# Side-chain changes in a minibinder for Regulator of microtubule dynamics protein 1

The target is Regulator of microtubule dynamics protein 1 from Schistosoma rodhaini.

Target sequence: MDGVITEWQKLDSSKKYKEAYDVVSHAISNNKHPELYWRKAHSCRNLANSLGKNDKQVYKKYIEEGLSACDEGLRIDPESSKCNSWYGIFLNLSSEIEGINKRIENSFKMKNHWMKAIKTDPDDFVTLHALGRWCFEVTDLPWIKRKFAATFFGEPPTSTYEELLTDNKNMTSVSTDKRSCINFLFVTVVQNSL

Starting binder: SEEKREKLKNFIEYMKRAKKVAEYMRNGQDDEAAKEFMELMKVLKEKKAYAMLALIDVIVEAMDDSDDEERDDIIELLDEQIEQLKEMKRKA

A model of the two together, with the target as the first chain:
């Protein structure tokens, strides 16, 4: 398995994405391991952006395949940091191609998987950045903000989010949302880095 | 512990520099902001402080996408966060 991972890395770094995809897909047929599955998902992301750049059916195919690869990796090891991180990434990509209803369904799943990834690997730049961007994007959707504000931000110890839910206010203040998202990420970084 | 105090000392330094970037942006000093931001990102990469790198990148992105009132609110939050880190360091 170490030889496959080394070969995958060389191919991916050289932007030989189809070859990288083929190497890990073949290796998975011999050894179903989470470390191979998230690398397959990574290759699917790259193929979606290259082979699927001007072909929506090819793009969707690779997004669905990457999501399935993450799901299989998580079935084997639900605490895999990389599988959780990539699963959230693919849930987000799936939301972009399937529209608003899928975005709603996936919103809490993305956060939950990314938080699990950070708990295991607190120094994962990609996952932390995704959480920050997710928070900003979710808070720009006023219907989600009004309905799920406390759930999205978790628990800062203040009652600010509970007040938003209880008062049923039109909570569209942009400064409040950005402050809350930055504080959420700050607390996440501090709690998991110490 | 000594390790925890050192990490908090570094976090305080990084957040102070992030605040400096934010202040440059608020004051329209875009060249100064870009220079300080790139120097900070370089230091964070050298120290392998990837969590702080992600946080600060998100802060700067939020500042860039904000009006003056929102920028003032973010800067006020950064001040509060710096004081929280100082208190944590004092107790460590």
């Amino acid at each position: 398995m170490d030889g496959v991972i080394t070969e995958w890395q060389k191919l991916d770094s050289s932007k030989k994405y189809k070859e990288a995809y083929d190497v890990v897909s073949h290796a998975i047929s011999n050894n179903k391991h989470p470390e191979l599955y998230w690398r397959k998902a990574h290759s699917c992301r790259n193929l979606a952006n290259s082979l699927g750049k001007n072909d929506k059916q090819v793009y969707k195919k690779y997004i669905e395949e990457g999501l399935s690869a993450c799901d299989e990796g998580l079935r084997i090891d639900p605490e895999s940091s990389k599988c959780n991180s990539w699963y959230g990434i693919f849930l987000n990509l799936s939301s972009e191609i399937e529209g608003i209803n899928k975005r709603i369904e996936n919103s809490f799943k993305m956060k939950n998987h990314w938080m699990k990834a950070i708990k295991t690997d607190p120094d994962d730049f990609v996952t932390l950045h995704a959480l920050g961007r997710w928070c900003f994007e979710v808070t720009d959707l006023p219907w989600i903000k009004r309905k799920f504000a406390a759930t999205f931000f978790g628990e800062p110890p203040t009652s600010t989010y509970e007040e938003l839910l209880t008062d049923n206010k039109n909570m569209t203040s942009v400064s409040t949302d950005k402050r809350s998202c930055i504080n959420f990420l700050f607390v996440t970084v501090v709690q998991n880095s110490l | 512990s000594e390790e925890k105090r050192e990490k908090l000392k570094n976090f305080i330094e990084y957040m102070k520099r992030a605040k400096k970037v934010a202040e440059y942006m608020r004051n329209g000093q875009d060249d100064e902001a870009a220079k300080e931001f790139m120097e900070l990102m370089k230091v964070l990469k050298e120290k392998k402080a990837y969590a702080m790198l992600a946080l600060i990148d998100v802060i700067v992105e939020a500042m860039d996408d904000s009006d003056d009132e929102e920028r003032d609110d973010i800067i006020e939050l950064l001040d509060e966060q710096i004081e929280q880190l100082k208190e944590m360091k004092r107790k460590a």

All structures and effects on binding described here are computed, not measured.

## Binder helices 3 and 4

The first variant makes three changes to the starting binder: alanine 54 to methionine, glutamate 61 to aspartate and leucine 77 to glutamine. Ala54 rests against target Phe125 and Leu128, Glu61 forms a salt bridge with target Arg133, and Leu77 lies against target Arg179, Ile182 and Asn183.

Predicted affinity is far lower, and the model cannot place the binder reliably. Methionine may crowd a tight space, or aspartate may fall short of the arginine, but the three effects cannot be separated. The starting binder remains the parent, the design on which the next variant is built.

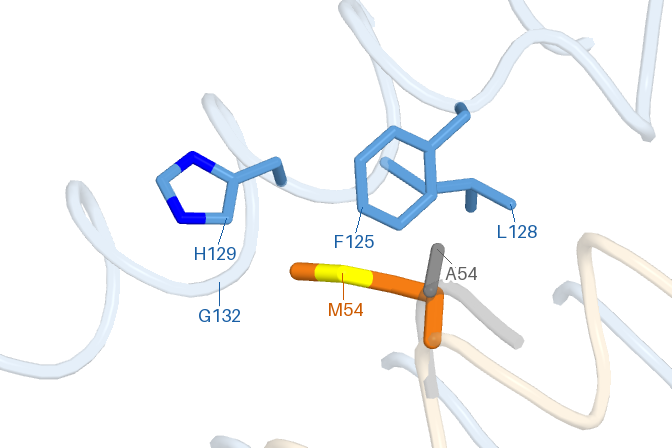
Alanine 54 to methionine, with the old side chain gray, the new one orange, and target Phe125, Leu128, His129 and Gly132 blue. Only one of the repeated predictions is pictured each time, with dashes for its possible hydrogen bonds; some don't hold up in repeat predictions, and the text doesn't count them.

Next comes aspartate 73 to serine, at a binder residue that forms a salt bridge with target Arg179. The variant comes out level in the prediction and is not kept. Ser73 makes a backbone hydrogen bond with the same arginine, so the bridge appears replaceable.

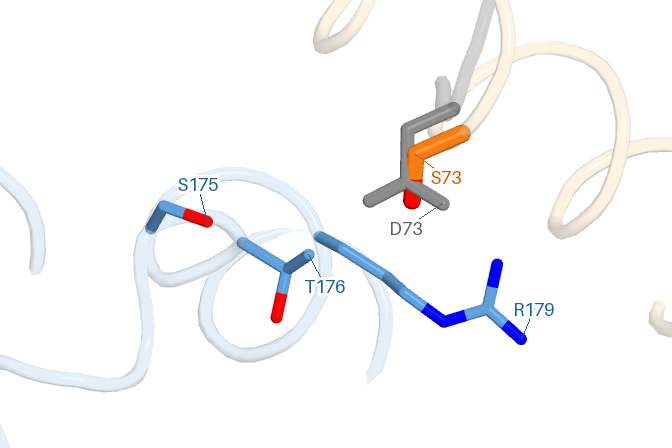
Aspartate 73 to serine, beside target Ser175, Thr176 and Arg179.

One helical turn along, glutamate 76 to phenylalanine replaces a side chain that only grazes target Arg179. Predicted affinity is about the same, and the parent stays. The ring also makes little contact, probably leaving it scant surface to bury, and binder Asp73 loses its salt bridge.

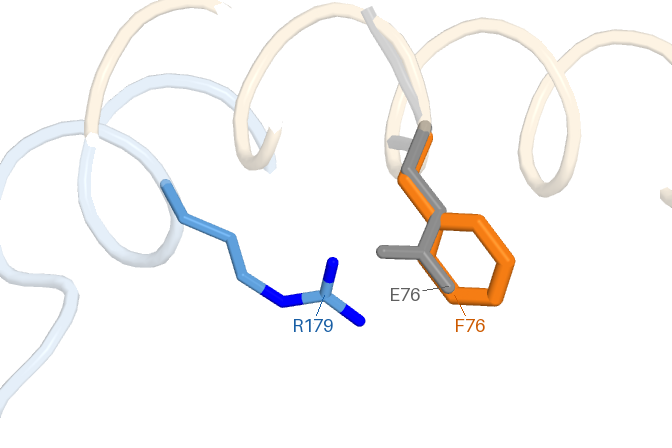
Glutamate 76 to phenylalanine, near target Arg179.

On helix 3, tyrosine 50 to glycine alters a residue that leans on Asp123, in a target loop, and shares a backbone hydrogen bond with it. This variant is more likely to bind, by the model, and becomes the parent. Gly50 keeps the hydrogen bond without the packing. Removing the ring may let the backbone settle more comfortably against the loop, though the contacts alone do not explain the gain.

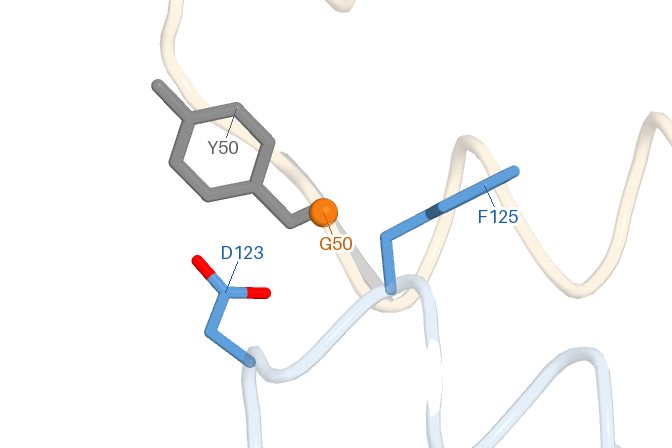
Tyrosine 50 to glycine, with target Asp123 and Phe125.

The following variant pairs methionine 52 to phenylalanine with glutamate 80 to lysine. Met52 brushes target Val189, while Glu80 forms a salt bridge with target Arg179.

The pair is inferior by the score and is dropped. Phe52 now presses against the valine, but Lys80 puts a positive charge beside the arginine, and the bridge from binder Asp73 disappears too. Repulsion plausibly outweighs the added packing, although neither change is tested alone.

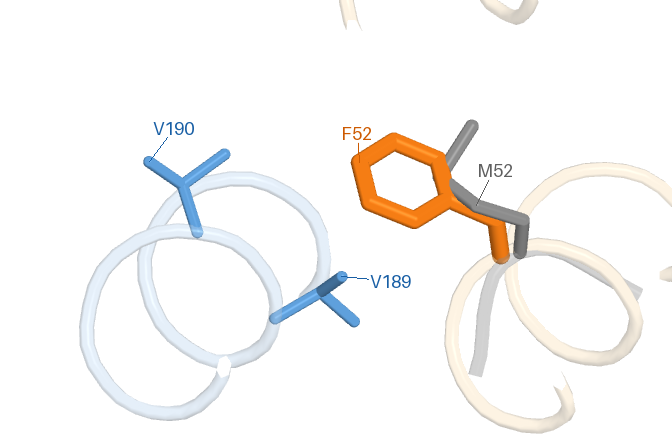
Methionine 52 to phenylalanine, with target Val189 and Val190.

Near the end of helix 4, methionine 88 to alanine shortens a side chain that touches target Val190. The model finds little difference, so methionine stays. Ala88 has no lasting contact with the target, suggesting that this peripheral packing contributes little.

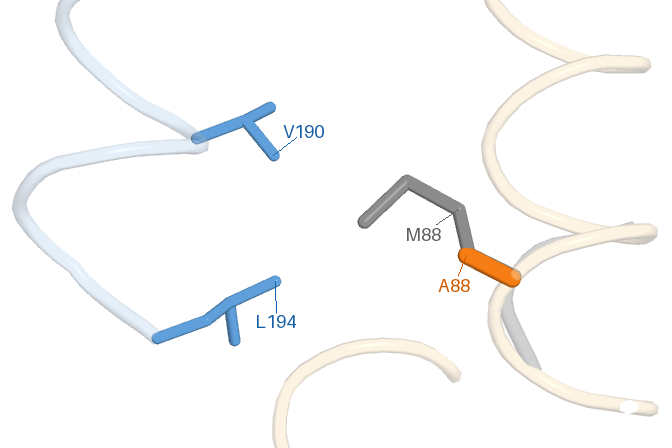
Methionine 88 to alanine, near target Val190 and Leu194.

Alanine 54 to glutamate changes a residue that, in the current parent, sits against target Phe125, Leu128 and His129. It is predicted to diminish binding greatly and is discarded. Glu54 finds no stable partner, while binder Gly50 and Ala51 lose contacts with target Asp123, and binder Leu53 leaves target Phe125. A snug, largely nonpolar site probably cannot accept a longer, charged side chain. A size limit would also fit the earlier methionine variant.

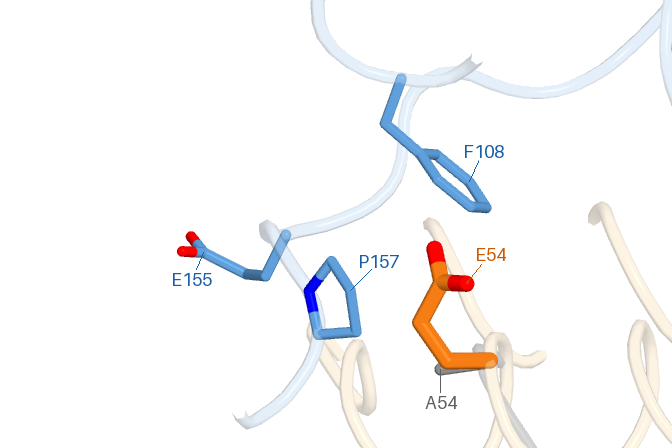
Alanine 54 to glutamate, with the parent overlaid on the new pose and target Phe108, Glu155 and Pro157 drawn.

Back on helix 4, glutamine 84 to valine replaces a residue in faint contact with target Phe186. The variant roughly ties with the parent in the prediction and is set aside. Val84 meets target Leu164, and binder Gln81 gains a hydrogen bond to target Asn183, so new contacts need not bring a predicted benefit.

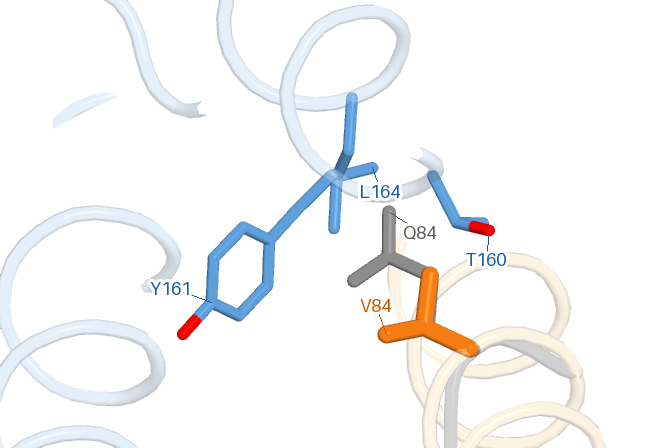
Glutamine 84 to valine, with the parent overlaid on the new pose and target Thr160, Tyr161 and Leu164 drawn.

## Binder helix 1 and the end of the target chain

Leucine 8 to phenylalanine comes together with leucine 53 to isoleucine. Leu8 touches target Leu194, and Leu53 touches target Phe125.

The variant comes out far behind in the prediction, and neither change is kept. Both new residues retain their partners, but binder Lys7 and Gly50 lose their hydrogen bonds to target Ser193 and Asp123, and binder Val58 parts from target His129. The larger ring, or isoleucine's branch near the backbone, may shift the binder as a whole.

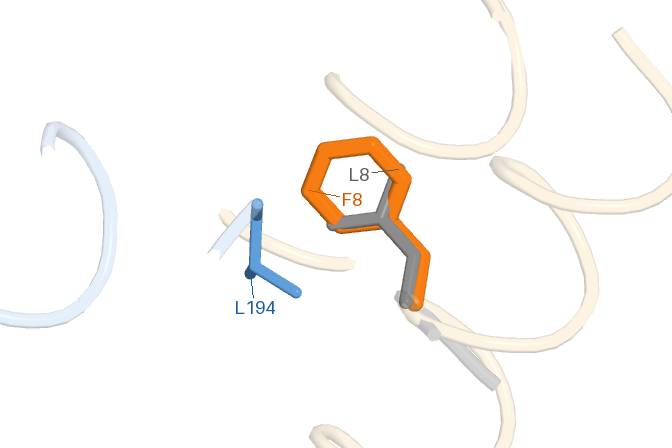
Leucine 8 to phenylalanine beside target Leu194, with the parent overlaid on the new pose.

Phenylalanine 11 to leucine replaces a binder ring lying across target Val189, Ser193 and Leu194. By the model, this variant is much less likely to bind, so the parent stands. Leu11 makes no persistent contact, and binder Gly50 loses its hydrogen bond, although binder Met15 and Leu85 gain some packing. Leucine is also hydrophobic, so the ring's reach and breadth seem to be what matters.

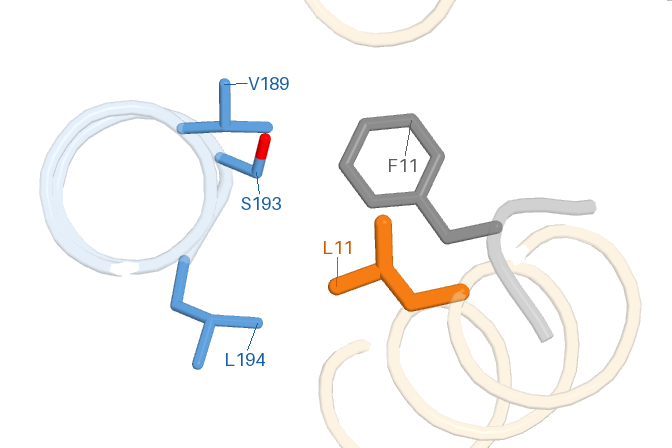
Phenylalanine 11 to leucine, with target Val189, Ser193 and Leu194.

## Around target His129, Arg179 and Phe186

The next variant combines leucine 44 to alanine, aspartate 57 to serine and leucine 77 to glutamate. Leu44 has no regular target contact, Asp57 hydrogen-bonds to target His129, and Leu77 lies against target Arg179, Ile182 and Asn183.

Predicted affinity is higher, and all three changes pass into the new parent. Binder Glu77 and Glu76 both form salt bridges with target Arg179, while binder Asp73 gives up its own. Ser57 only skims target Phe125 and His129, and binder Glu61 now rests against that histidine. Better charge pairing around the arginine may help, but no single change can take the credit.

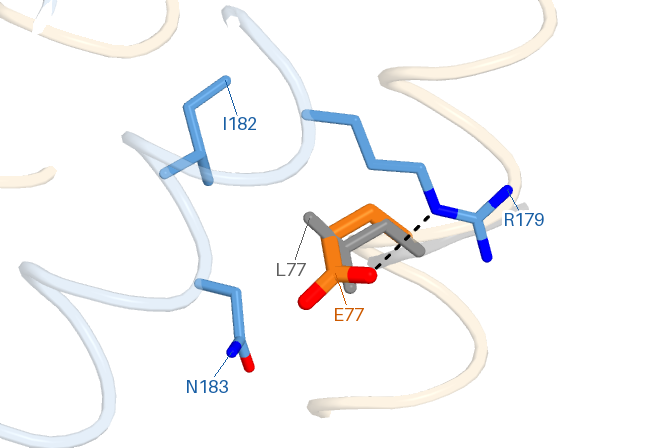
Leucine 77 to glutamate, with target Arg179, Ile182 and Asn183.

Methionine 52 to leucine is then tried with isoleucine 59 to glutamate. Met52 lightly touches target Val189, and Ile59 sits against target Ile182.

The variant is about equal by the score and is not adopted. Leu52 loses touch with the target, and Glu59 scarcely reaches it. Binder Leu55 and Glu77 pick up contacts with target Val189 and Ile182, respectively, which may offset the packing lost here and elsewhere.

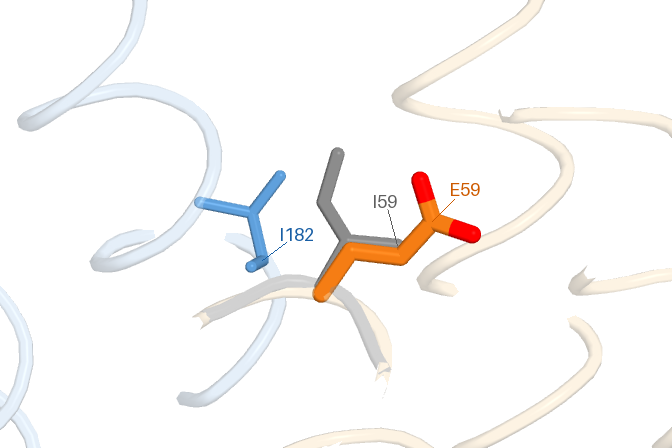
Isoleucine 59 to glutamate, beside target Ile182.

Another pair is phenylalanine 37 to histidine and glutamine 81 to aspartate. Phe37, on binder helix 2, has no sustained target contact, whereas Gln81 lies against target Phe186.

Together they are predicted to boost binding, and the variant becomes the parent. His37 stays off the interface and Asp81 still meets the target ring. Binder Leu55 gains packing against target Val189, as does binder Glu77 against target Ile182. The fit may be closer, but the previous variant gains these same contacts without benefit, so the cause remains uncertain.

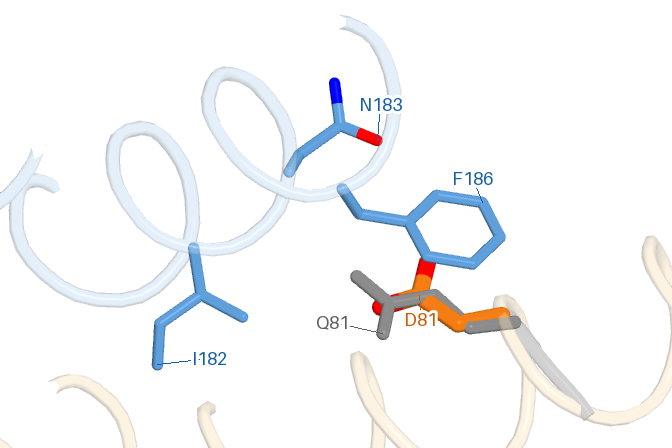
Glutamine 81 to aspartate, with target Ile182, Asn183 and Phe186.

Glutamate 77 to glutamine neutralizes a binder residue that bridges to target Arg179 and touches target Ile182 and Asn183. Predicted affinity hardly moves, and glutamate is retained. Gln77 hydrogen-bonds to both the arginine and the asparagine, apparently standing in for the salt bridge. This hints that glutamine is not the main problem in the first variant, although the parent differs.

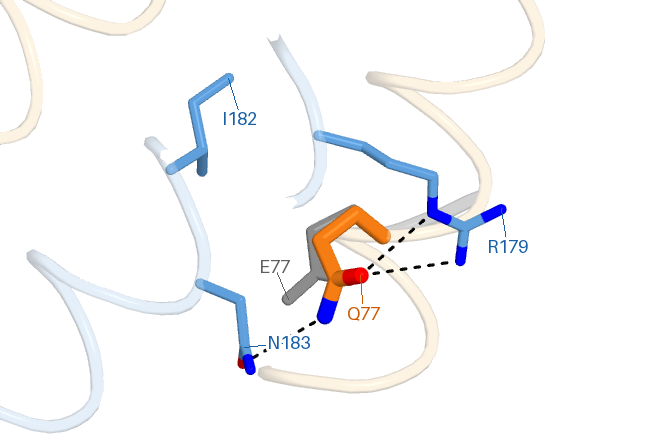
Glutamate 77 to glutamine, with target Arg179, Ile182 and Asn183.

Leucine 8 to phenylalanine returns, now with glutamate 61 to glutamine. Leu8 touches target Leu194, while Glu61 hydrogen-bonds to target His129 and forms a salt bridge with target Arg133.

This variant comes out behind in the prediction and is dropped. Phe8 keeps its partner, but Gln61 loses both polar interactions, and binder Asp65 loses its salt bridge to target Lys178. The missing charge is a plausible cause, yet Phe8 appears in two unfavorable variants and may contribute.

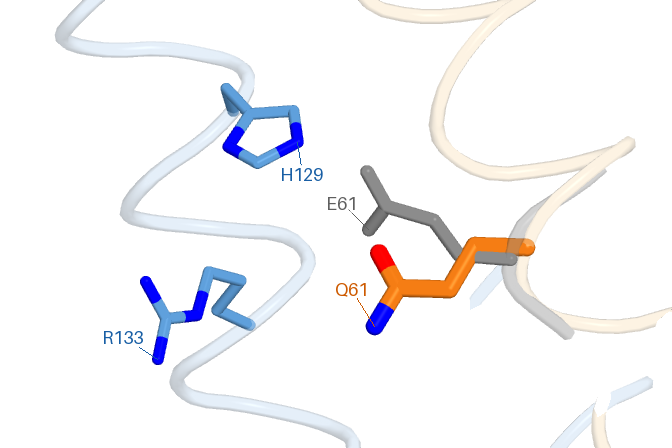
Glutamate 61 to glutamine, with target His129 and Arg133.

## The whole interface

The best design carries tyrosine 50 to glycine, leucine 44 to alanine, aspartate 57 to serine, leucine 77 to glutamate, phenylalanine 37 to histidine and glutamine 81 to aspartate. It is far superior to the start by the score, and its interface is predicted with confidence.

Final binder: SEEKREKLKNFIEYMKRAKKVAEYMRNGQDDEAAKEHMELMKVAKEKKAGAMLALISVIVEAMDDSDDEERDDIIEELDEDIEQLKEMKRKA

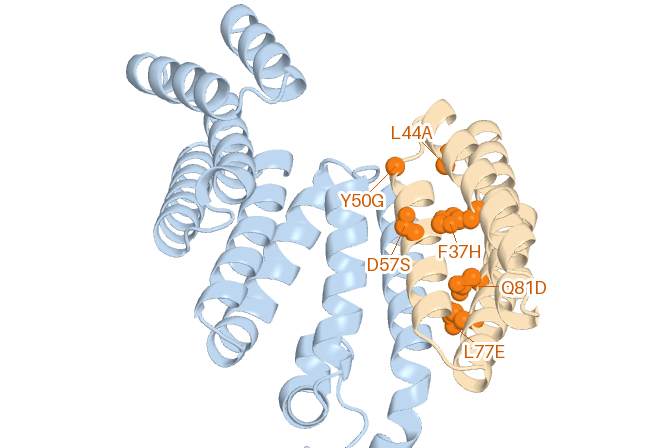
The final complex, with the target pale blue, the binder pale orange and side chains that differ from the start as orange spheres.

The predictions favor a closely fitted nonpolar center. Single changes give the clearest evidence: on the binder, an aromatic ring at 11, a small alanine at 54, and glycine over tyrosine at 50. Binder Leu55 and Val58 also sit in this center, around target Leu185, though neither is varied.

Around the center, the predictions favor acidic binder residues facing the target's basic ones: Glu61 toward Arg133, Asp65 and Glu70 toward Lys178, and Glu76, Glu77 and Glu80 toward Arg179. Glutamine serves about as well at 77, and binder positions 73, 76, 84 and 88 tolerate the replacements tried.

The model argues most clearly against glutamate at binder position 54 and leucine at 11. With less certainty, because the changes come in combinations, it also argues against extra bulk at 8 or 54, isoleucine at 53, a shorter or neutral side chain at 61, and a positive charge beside target Arg179.